Biochemist: How does a small protein grip a surface that mixes charged side chains, exposed loop backbone and patches of hydrocarbon? Each needs a different partner to make up for the water it loses. That is the problem posed by this site on a P-loop containing nucleoside triphosphate hydrolase from Homburgvirus.

The target sequence is: MKYPSIAIIGKSRTGKSTIAEFIASYTGNHHMGFGKAMKDEFHRTFPDIPRTPKPREEYIKYGQAMREIDEDVWVKKLSAQMPVGSVGVVIDDVRQENELDFCIRGGMLIIQVVCDDDIALKRAEHLGEDLEINNELDVVFDGKDIPIDAVITNNGRSYTEVYDQILDLLESWKKDEFPRDK

The starting minibinder, 66 residues long, is: MTEDERRIREIAAELVEKYAPGLDNTQVQHRFGRELRRRLRARGLFSAALPAIIIEVIQERAAALR

Backbone model:
Amino acid sequence: MKYPSIAIIGKSRTGKSTIAEFIASYTGNHHMGFGKAMKDEFHRTFPDIPRTPKPREEYIKYGQAMREIDEDVWVKKLSAQMPVGSVGVVIDDVRQENELDFCIRGGMLIIQVVCDDDIALKRAEHLGEDLEINNELDVVFDGKDIPIDAVITNNGRSYTEVYDQILDLLESWKKDEFPRDK
Amino acid sequence: MTEDERRIREIAAELVEKYAPGLDNTQVQHRFGRELRRRLRARGLFSAALPAIIIEVIQERAAALR
């Protein structure tokens, strides 16, 4: 049974990457990303810069500078990496309007991950990440009418509750039933 | 190009023609993507590169109209 390609939308620190890894493991889909494509290209261009510690400021500068030259550059890079074959992809780092267009037009299931705001803030503080930078990137979709096929709630209570939601989603897809058009 | 890819591109081209004036609109994009997925599934067709194929089909249509 072939599973759909999936795009995961959500604010920073909602657990998108963990959910993406579970979906990829369960379905056999390839975990891919626009950010990963950018970082791989960055390190091909600057092979002497190590991946650890993460060159976060350089990634931001590089990614933005390339988009100023060609707004579709990272969509094109990811497109060139798309696997040939019978399994889909999972993308969890959609941050630009053209990236969202790519996923929606490609017939991917659009899945929103949500959690309570106070839990998201505690996760960012625990990880030591700059929440303001991440929130600025998340704002790109604020106020847009994004078509969401399903919502996954991740309040960190148990892995089982999140995984059961994912499995229910995949079972609904097998039946070709989604709430938006019922 | 494989036969499956050729068939996928034909179906995609038909749907791009059907939806083309509105493909800038996110809700129209979603209807397009859902219909494309349903048509391909009904025929046992699949490609992980479907999003990339759609970009190419849209660009080809735009070039043909110039």
């Amino acid at each position: 049974m072939k599973y759909p390609s999936i795009a995961i939308i959500g604010k920073s620190r909602t657990g998108k990457s963990t959910i993406a890894e579970f979906i990829a493991s369960y379905t056999g889909n390839h975990h891919m990303g626009f950010g990963k494509a950018m970082k791989d290209e960055f390190h091909r261009t600057f092979p002497d810069i190590p991946r650890t510690p993460k060159p976060r400021e350089e990634y931001i500068k590089y990614g933005q500078a390339m988009r100023e030259i060609d707004e579709d550059v990272w969509v094109k890079k990811l497109s060139a990496q798309m696997p040939v074959g019978s399994v889909g992809v999972v993308i969890d780092d959609v941050r630009q309007e053209n990236e969202l267009d790519f996923c929606i037009r490609g017939g991917m299931l659009i899945i929103q991950v949500v959690c309570d705001d106070d839990i998201a803030l505690k996760r960012a503080e625990h990880l030591g990440e700059d929440l303001e930078i991440n929130n600025e990137l998340d704002v790109v979709f604020d106020g847009k009418d994004i078509p969401i096929d399903a919502v996954i709630t991740n309040n960190g209570r148990s892995y089982t509750e999140v995984y059961d939601q994912i499995l229910d989603l995949l079972e609904s897809w097998k039946k070709d039933e989604f709430p938006r058009d019922k | 190009m494989t036969e499956d890819e050729r068939r996928i591109r034909e179906i995609a081209a038909e749907l791009v023609e059907k939806y083309a004036p509105g493909l800038d609109n996110t809700q129209v994009q979603h209807r397009f993507g859902r219909e494309l997925r349903r048509r391909l599934r009904a025929r046992g067709l699949f490609s992980a590169a479907l999003p990339a194929i759609i970009i190419e089909v849209i660009q080809e249509r735009a070039a043909a109209l110039r």

Structural biologist: The binder meets the site mainly through its second and third helices and the loop between them. Every structure and outcome here comes from computational prediction, with no assay behind it. Each step is compared with the working design, meaning the best one so far.

Biochemist: What does A49I do, at the start of the binder's third helix?

Structural biologist: It ranks lower, so alanine stays. A49 only grazes target M82 and P83, and with isoleucine the binder cannot be placed reliably. A branched side chain may be too bulky beside that target loop.

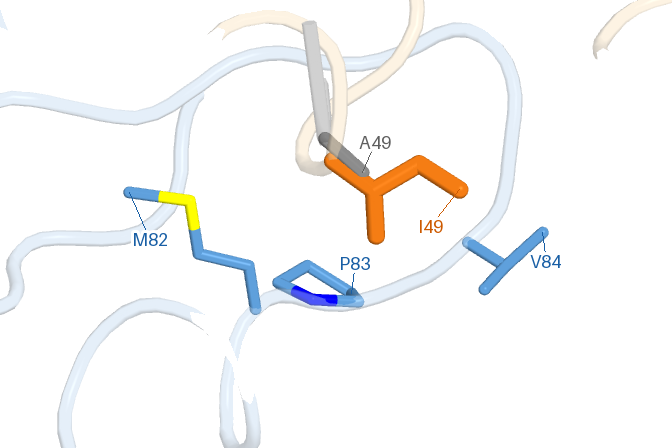
A49I is shown with the old side chain in gray, the new one in orange, and target M82, P83 and V84 in blue. The close-ups each come from a single predicted structure, whose polar contacts are dashed; the description keeps to bonds found in a majority of the models.

Biochemist: And I55M, further along that helix?

Structural biologist: That ranks far higher and enters the working design. Both side chains rest against target F102, but unbranched, flexible methionine may fit the aromatic ring better. Elsewhere, binder R37 gains packing against target G107, while losses include the salt bridge from binder R34 to target D181.

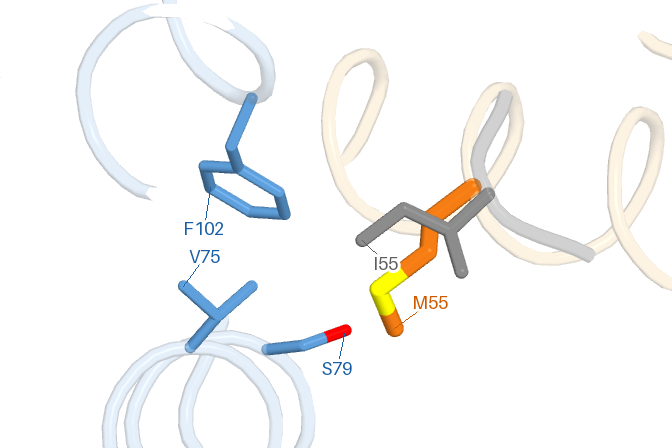
I55M is shown with target V75, S79 and F102.

Biochemist: What about A52L, a turn earlier?

Structural biologist: It ranks far lower. Alanine sits against target S79, whereas leucine only brushes S79 and F102. Binder M55 loses target F102, and binder P51 loses target M82 and M108, which suggests that the extra bulk unseats the helix.

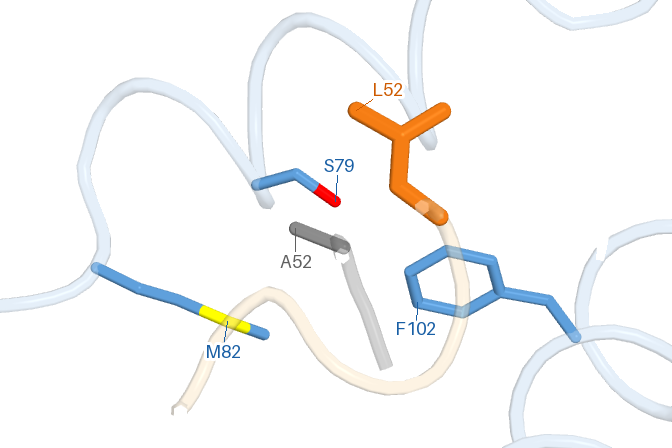
A52L is shown beside target S79, M82 and F102.

Biochemist: How does A48L fare, in the loop before that helix?

Structural biologist: Much lower, and A48 is kept. Its methyl group lies against target P83, while the leucine variant has no dependable docked arrangement. There is probably little spare room where these loops meet.

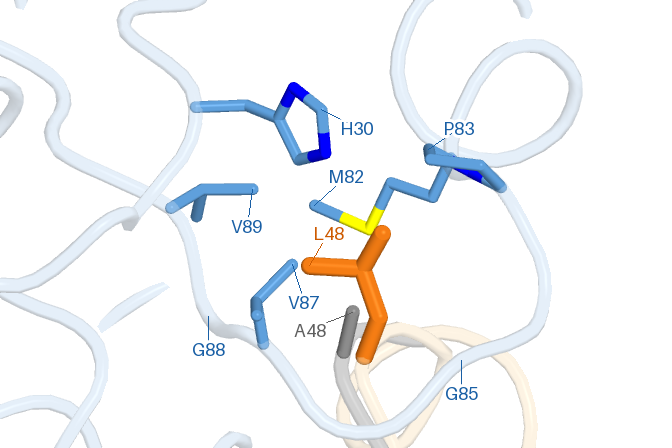
A48L is shown among target residues including M82, P83, V87 and G88.

Biochemist: R34E reverses a charge on the second helix. What follows?

Structural biologist: The design ranks far lower. R34 has no stable partner in the working design, yet glutamate leaves the binder's placement uncertain. Repulsion from nearby target D149 and D181 is a plausible cause.

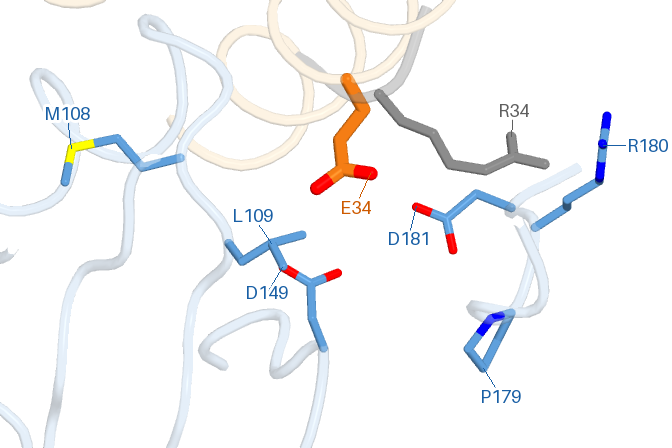
R34E is overlaid on the earlier design's pose, near target D149, R180 and D181.

Biochemist: Back on the third helix, what does A52W give?

Structural biologist: A far lower rank. Alanine touches just target S79, while tryptophan hydrogen-bonds to it and also reaches L78, M82 and F102. However, binder Q29, A48 and L50 lose their packing against target I104, P83 and G106, respectively. The large ring seems to make its contacts at the expense of the wider fit.

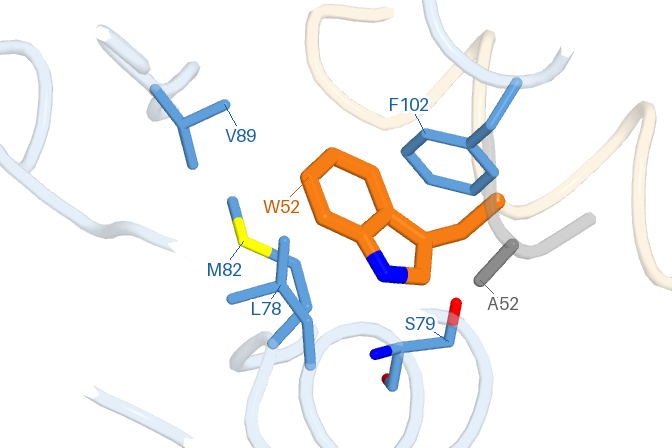
A52W is shown with target L78, S79, M82, V89 and F102.

Biochemist: And I54Q, on the same helix?

Structural biologist: This also ranks far lower. Isoleucine lies against target R105, and glutamine yields no trustworthy model of the complex. Arginine has a hydrocarbon stem beneath its charged tip, which may suit a nonpolar neighbour better than an amide.

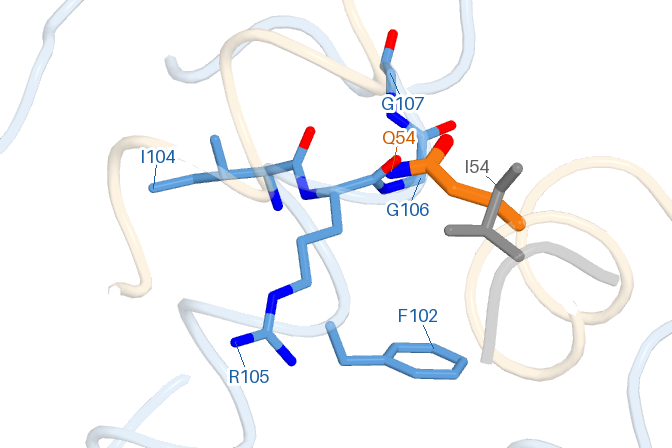
I54Q is overlaid on the earlier design's pose, near target F102, R105 and G106.

Biochemist: What happens with F46P, in the connecting loop?

Structural biologist: It falls far below the working design. Phenylalanine spans target K2, S86, V87 and G88, while proline reaches only G85 and S86. Binder A49 picks up target V84, but that apparently cannot offset losing the broad ring. Proline may also constrain the loop unfavorably.

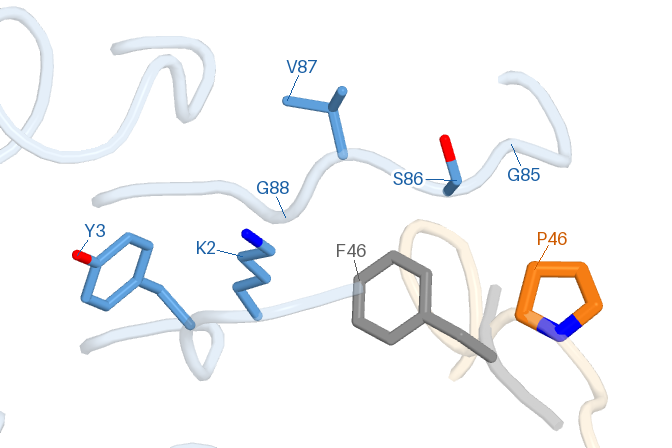
F46P is shown with target K2, Y3 and G85 through G88.

Biochemist: How about L50Y, early in the third helix?

Structural biologist: Tyrosine ranks far lower. Leucine rests on target G106, which tyrosine hardly meets. Binder F46 also trades target S86 and V87 for W173, so accommodating the larger, more polar ring may disturb the neighbouring loop.

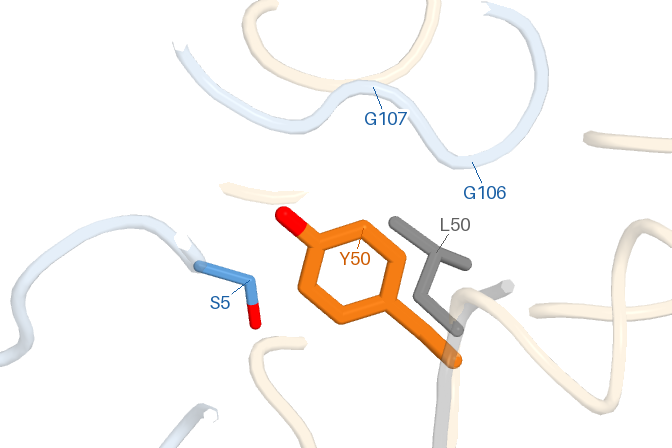
L50Y is shown near target S5, G106 and G107.

Biochemist: What does I54V do, with one carbon fewer?

Structural biologist: It ranks higher and is carried forward with M55. Valine keeps the contact with target R105. Binder Q27 and R41 gain hydrogen bonds to the backbone of target D145 and E177, respectively, though binder R37 loses its packing against target G107. Taken with the glutamine result, this suggests a preference for a compact nonpolar side chain.

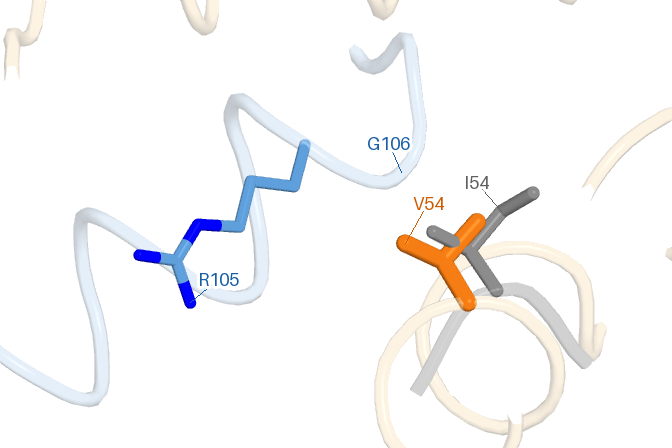
I54V is shown beside target R105 and G106.

Biochemist: And R41K, late in the second helix?

Structural biologist: The rank is essentially unchanged, so arginine stays. R41 touches target E177 and F178, forming a salt bridge and a backbone hydrogen bond with E177. Lysine instead lies against target W173, bonds to its backbone and pairs with D176. Either positive side chain appears able to find partners here.

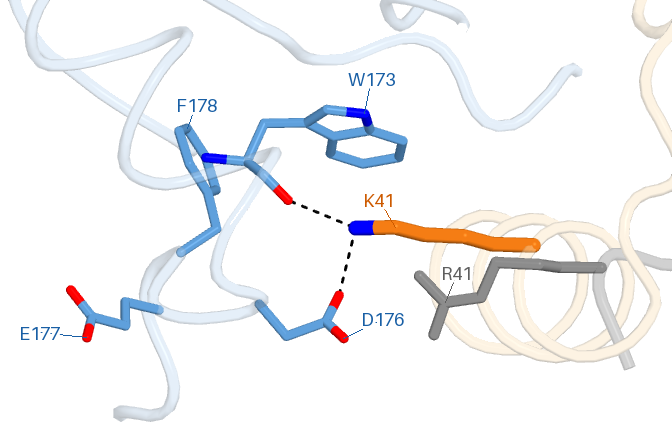
R41K is shown with target W173, D176, E177 and F178.

Biochemist: L50I swaps leucine for its isomer. Where does that rank?

Structural biologist: Far higher, and it joins the working design. Isoleucine has less contact with target G106 than leucine does, so that contact doesn't explain the gain. Binder R37 now reaches target L109, and binder R41 gains target W173 while losing its salt bridge to E177. Branching nearer the backbone may change how the binder settles.

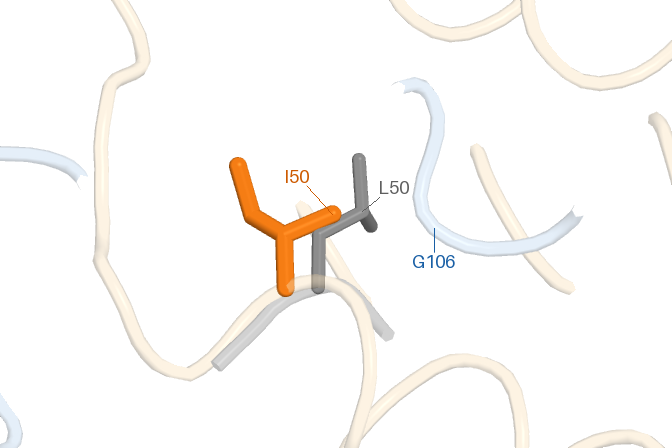
L50I is shown beside target G106.

Biochemist: What about H30S, on the binder's second helix?

Structural biologist: It ranks about level and is not adopted. Serine keeps histidine's contact with target P147 but lacks its hydrogen bond to target D149. Binder R37 forms a salt bridge with that aspartate, which may compensate.

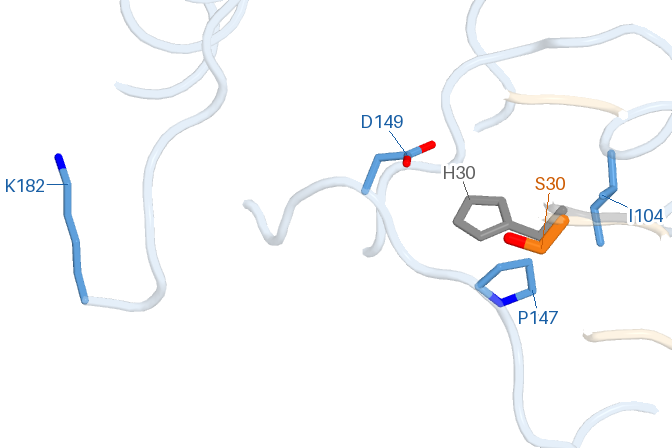
H30S is shown with target I104, P147, D149 and K182.

Biochemist: And T2E, near the binder's amino terminus?

Structural biologist: The ranking hardly moves, and T2 remains. Threonine just skims target V84, and glutamate finds no lasting partner, as might be expected at the edge of an interface.

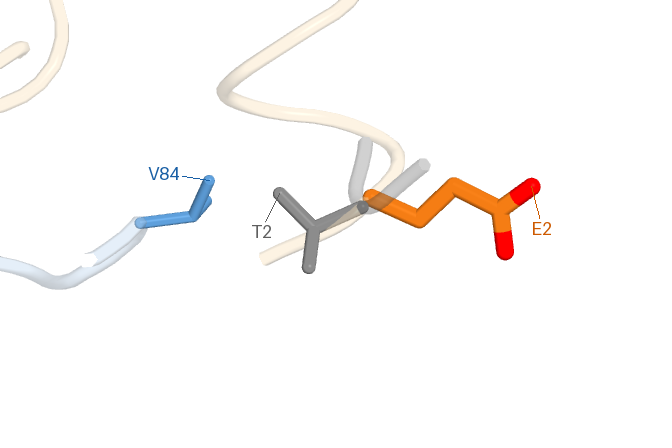
T2E is shown near target V84.

Biochemist: What comes of R37F, in the second helix?

Structural biologist: That replacement ranks far lower. Arginine lies against target G107 and L109 and hydrogen-bonds to the G107 backbone. Phenylalanine still touches G107, but loses L109 and has no side-chain donor for the bond. Those losses probably matter, although contacts at binder T26 and F46 also rearrange.

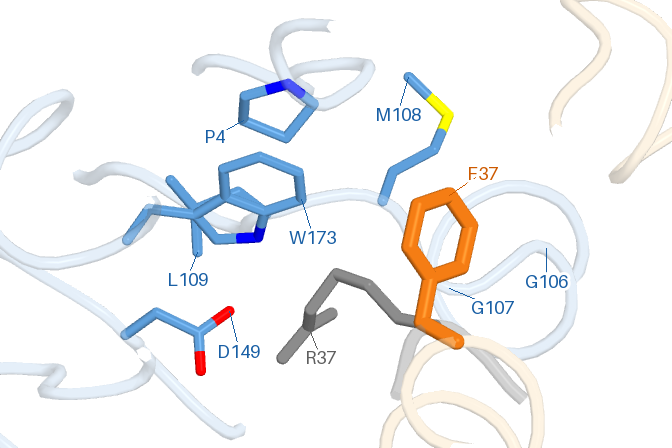
R37F is shown among target residues including G107, L109, D149 and W173.

Biochemist: How does A52E compare, adding a charge to the third helix?

Structural biologist: It ranks much lower. Glutamate still meets target S79, but binder S47 loses its hydrogen bond to target G85, and binder Q29 and P51 lose target I104 and M82, respectively. Aliphatic, aromatic and acidic replacements all fare badly here, pointing to size as the shared problem.

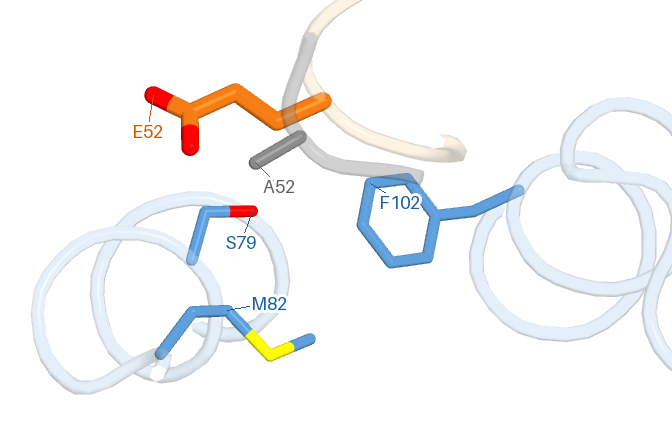
A52E is shown with target S79, M82 and F102.

Biochemist: And G33Y, in the middle of the second helix?

Structural biologist: Far lower, so glycine is retained. G33 makes glancing contact with target I104 and G107, and the tyrosine variant has no convincing position on the target. The helix probably passes too close to admit a ring.

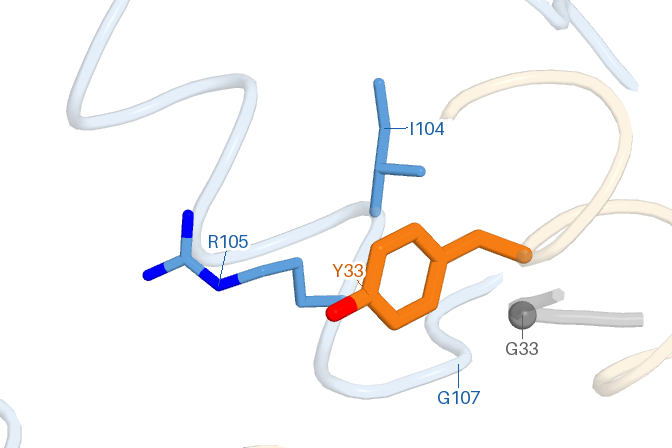
G33Y is shown beside target I104, R105 and G107.

Biochemist: What does I50H do in the third helix?

Structural biologist: Histidine ranks far below isoleucine. Both only graze target G106, and the variant even adds contacts elsewhere, including a salt bridge from binder R37 to target D149. The contacts leave the drop unexplained, though histidine and tyrosine together suggest that polar rings suit this position poorly.

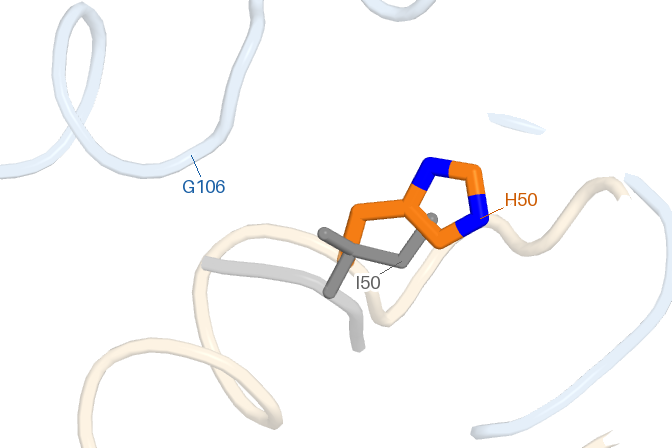
I50H is shown near target G106.

Biochemist: Which design is best overall?

Structural biologist: The one carrying I55M, I54V and L50I. It ranks far higher than the start, and its interface is predicted with confidence.

Its sequence is: MTEDERRIREIAAELVEKYAPGLDNTQVQHRFGRELRRRLRARGLFSAAIPAIVMEVIQERAAALR

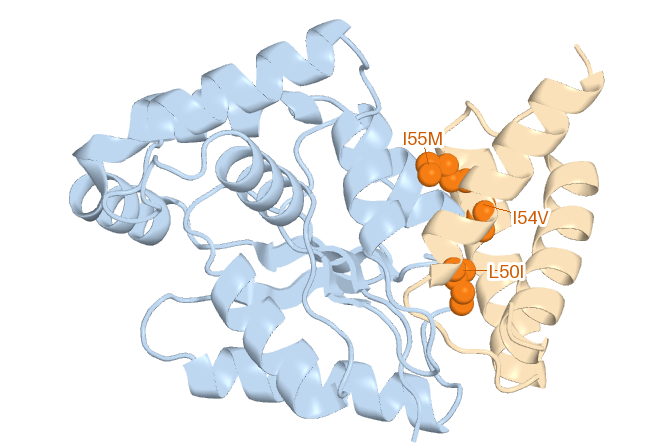
The final complex is shown with the target in pale blue, the binder in pale orange, and side chains that differ from the start as orange spheres.

Biochemist: So what does this target want from a binder?

Structural biologist: The predictions favor a closely fitted nonpolar face on the third helix: flexible M55 against target F102, compact V54 against target R105, and branched I50 near target G106. Binder P51, never varied, sits among target M82, F102, G106 and M108. In the connecting loop they favor aromatic F46, which ends up against target K2, Y3 and W173.

On the second helix they favor polar partners: R37 donating a hydrogen bond to the target G107 backbone, and either arginine or lysine at position 41. Binder Q29 bonds to target D101 and binder D24 pairs with target R105, though neither is tested by replacement. Binder positions 2 and 30 tolerate the changes tried.

They disfavor added bulk at binder G33, A48, A49 and A52, a negative charge at 34, phenylalanine at 37, proline at 46, polar rings at 50 and an amide at 54. Predicted binding improves here through modest changes in nonpolar shape, with the small residues kept small.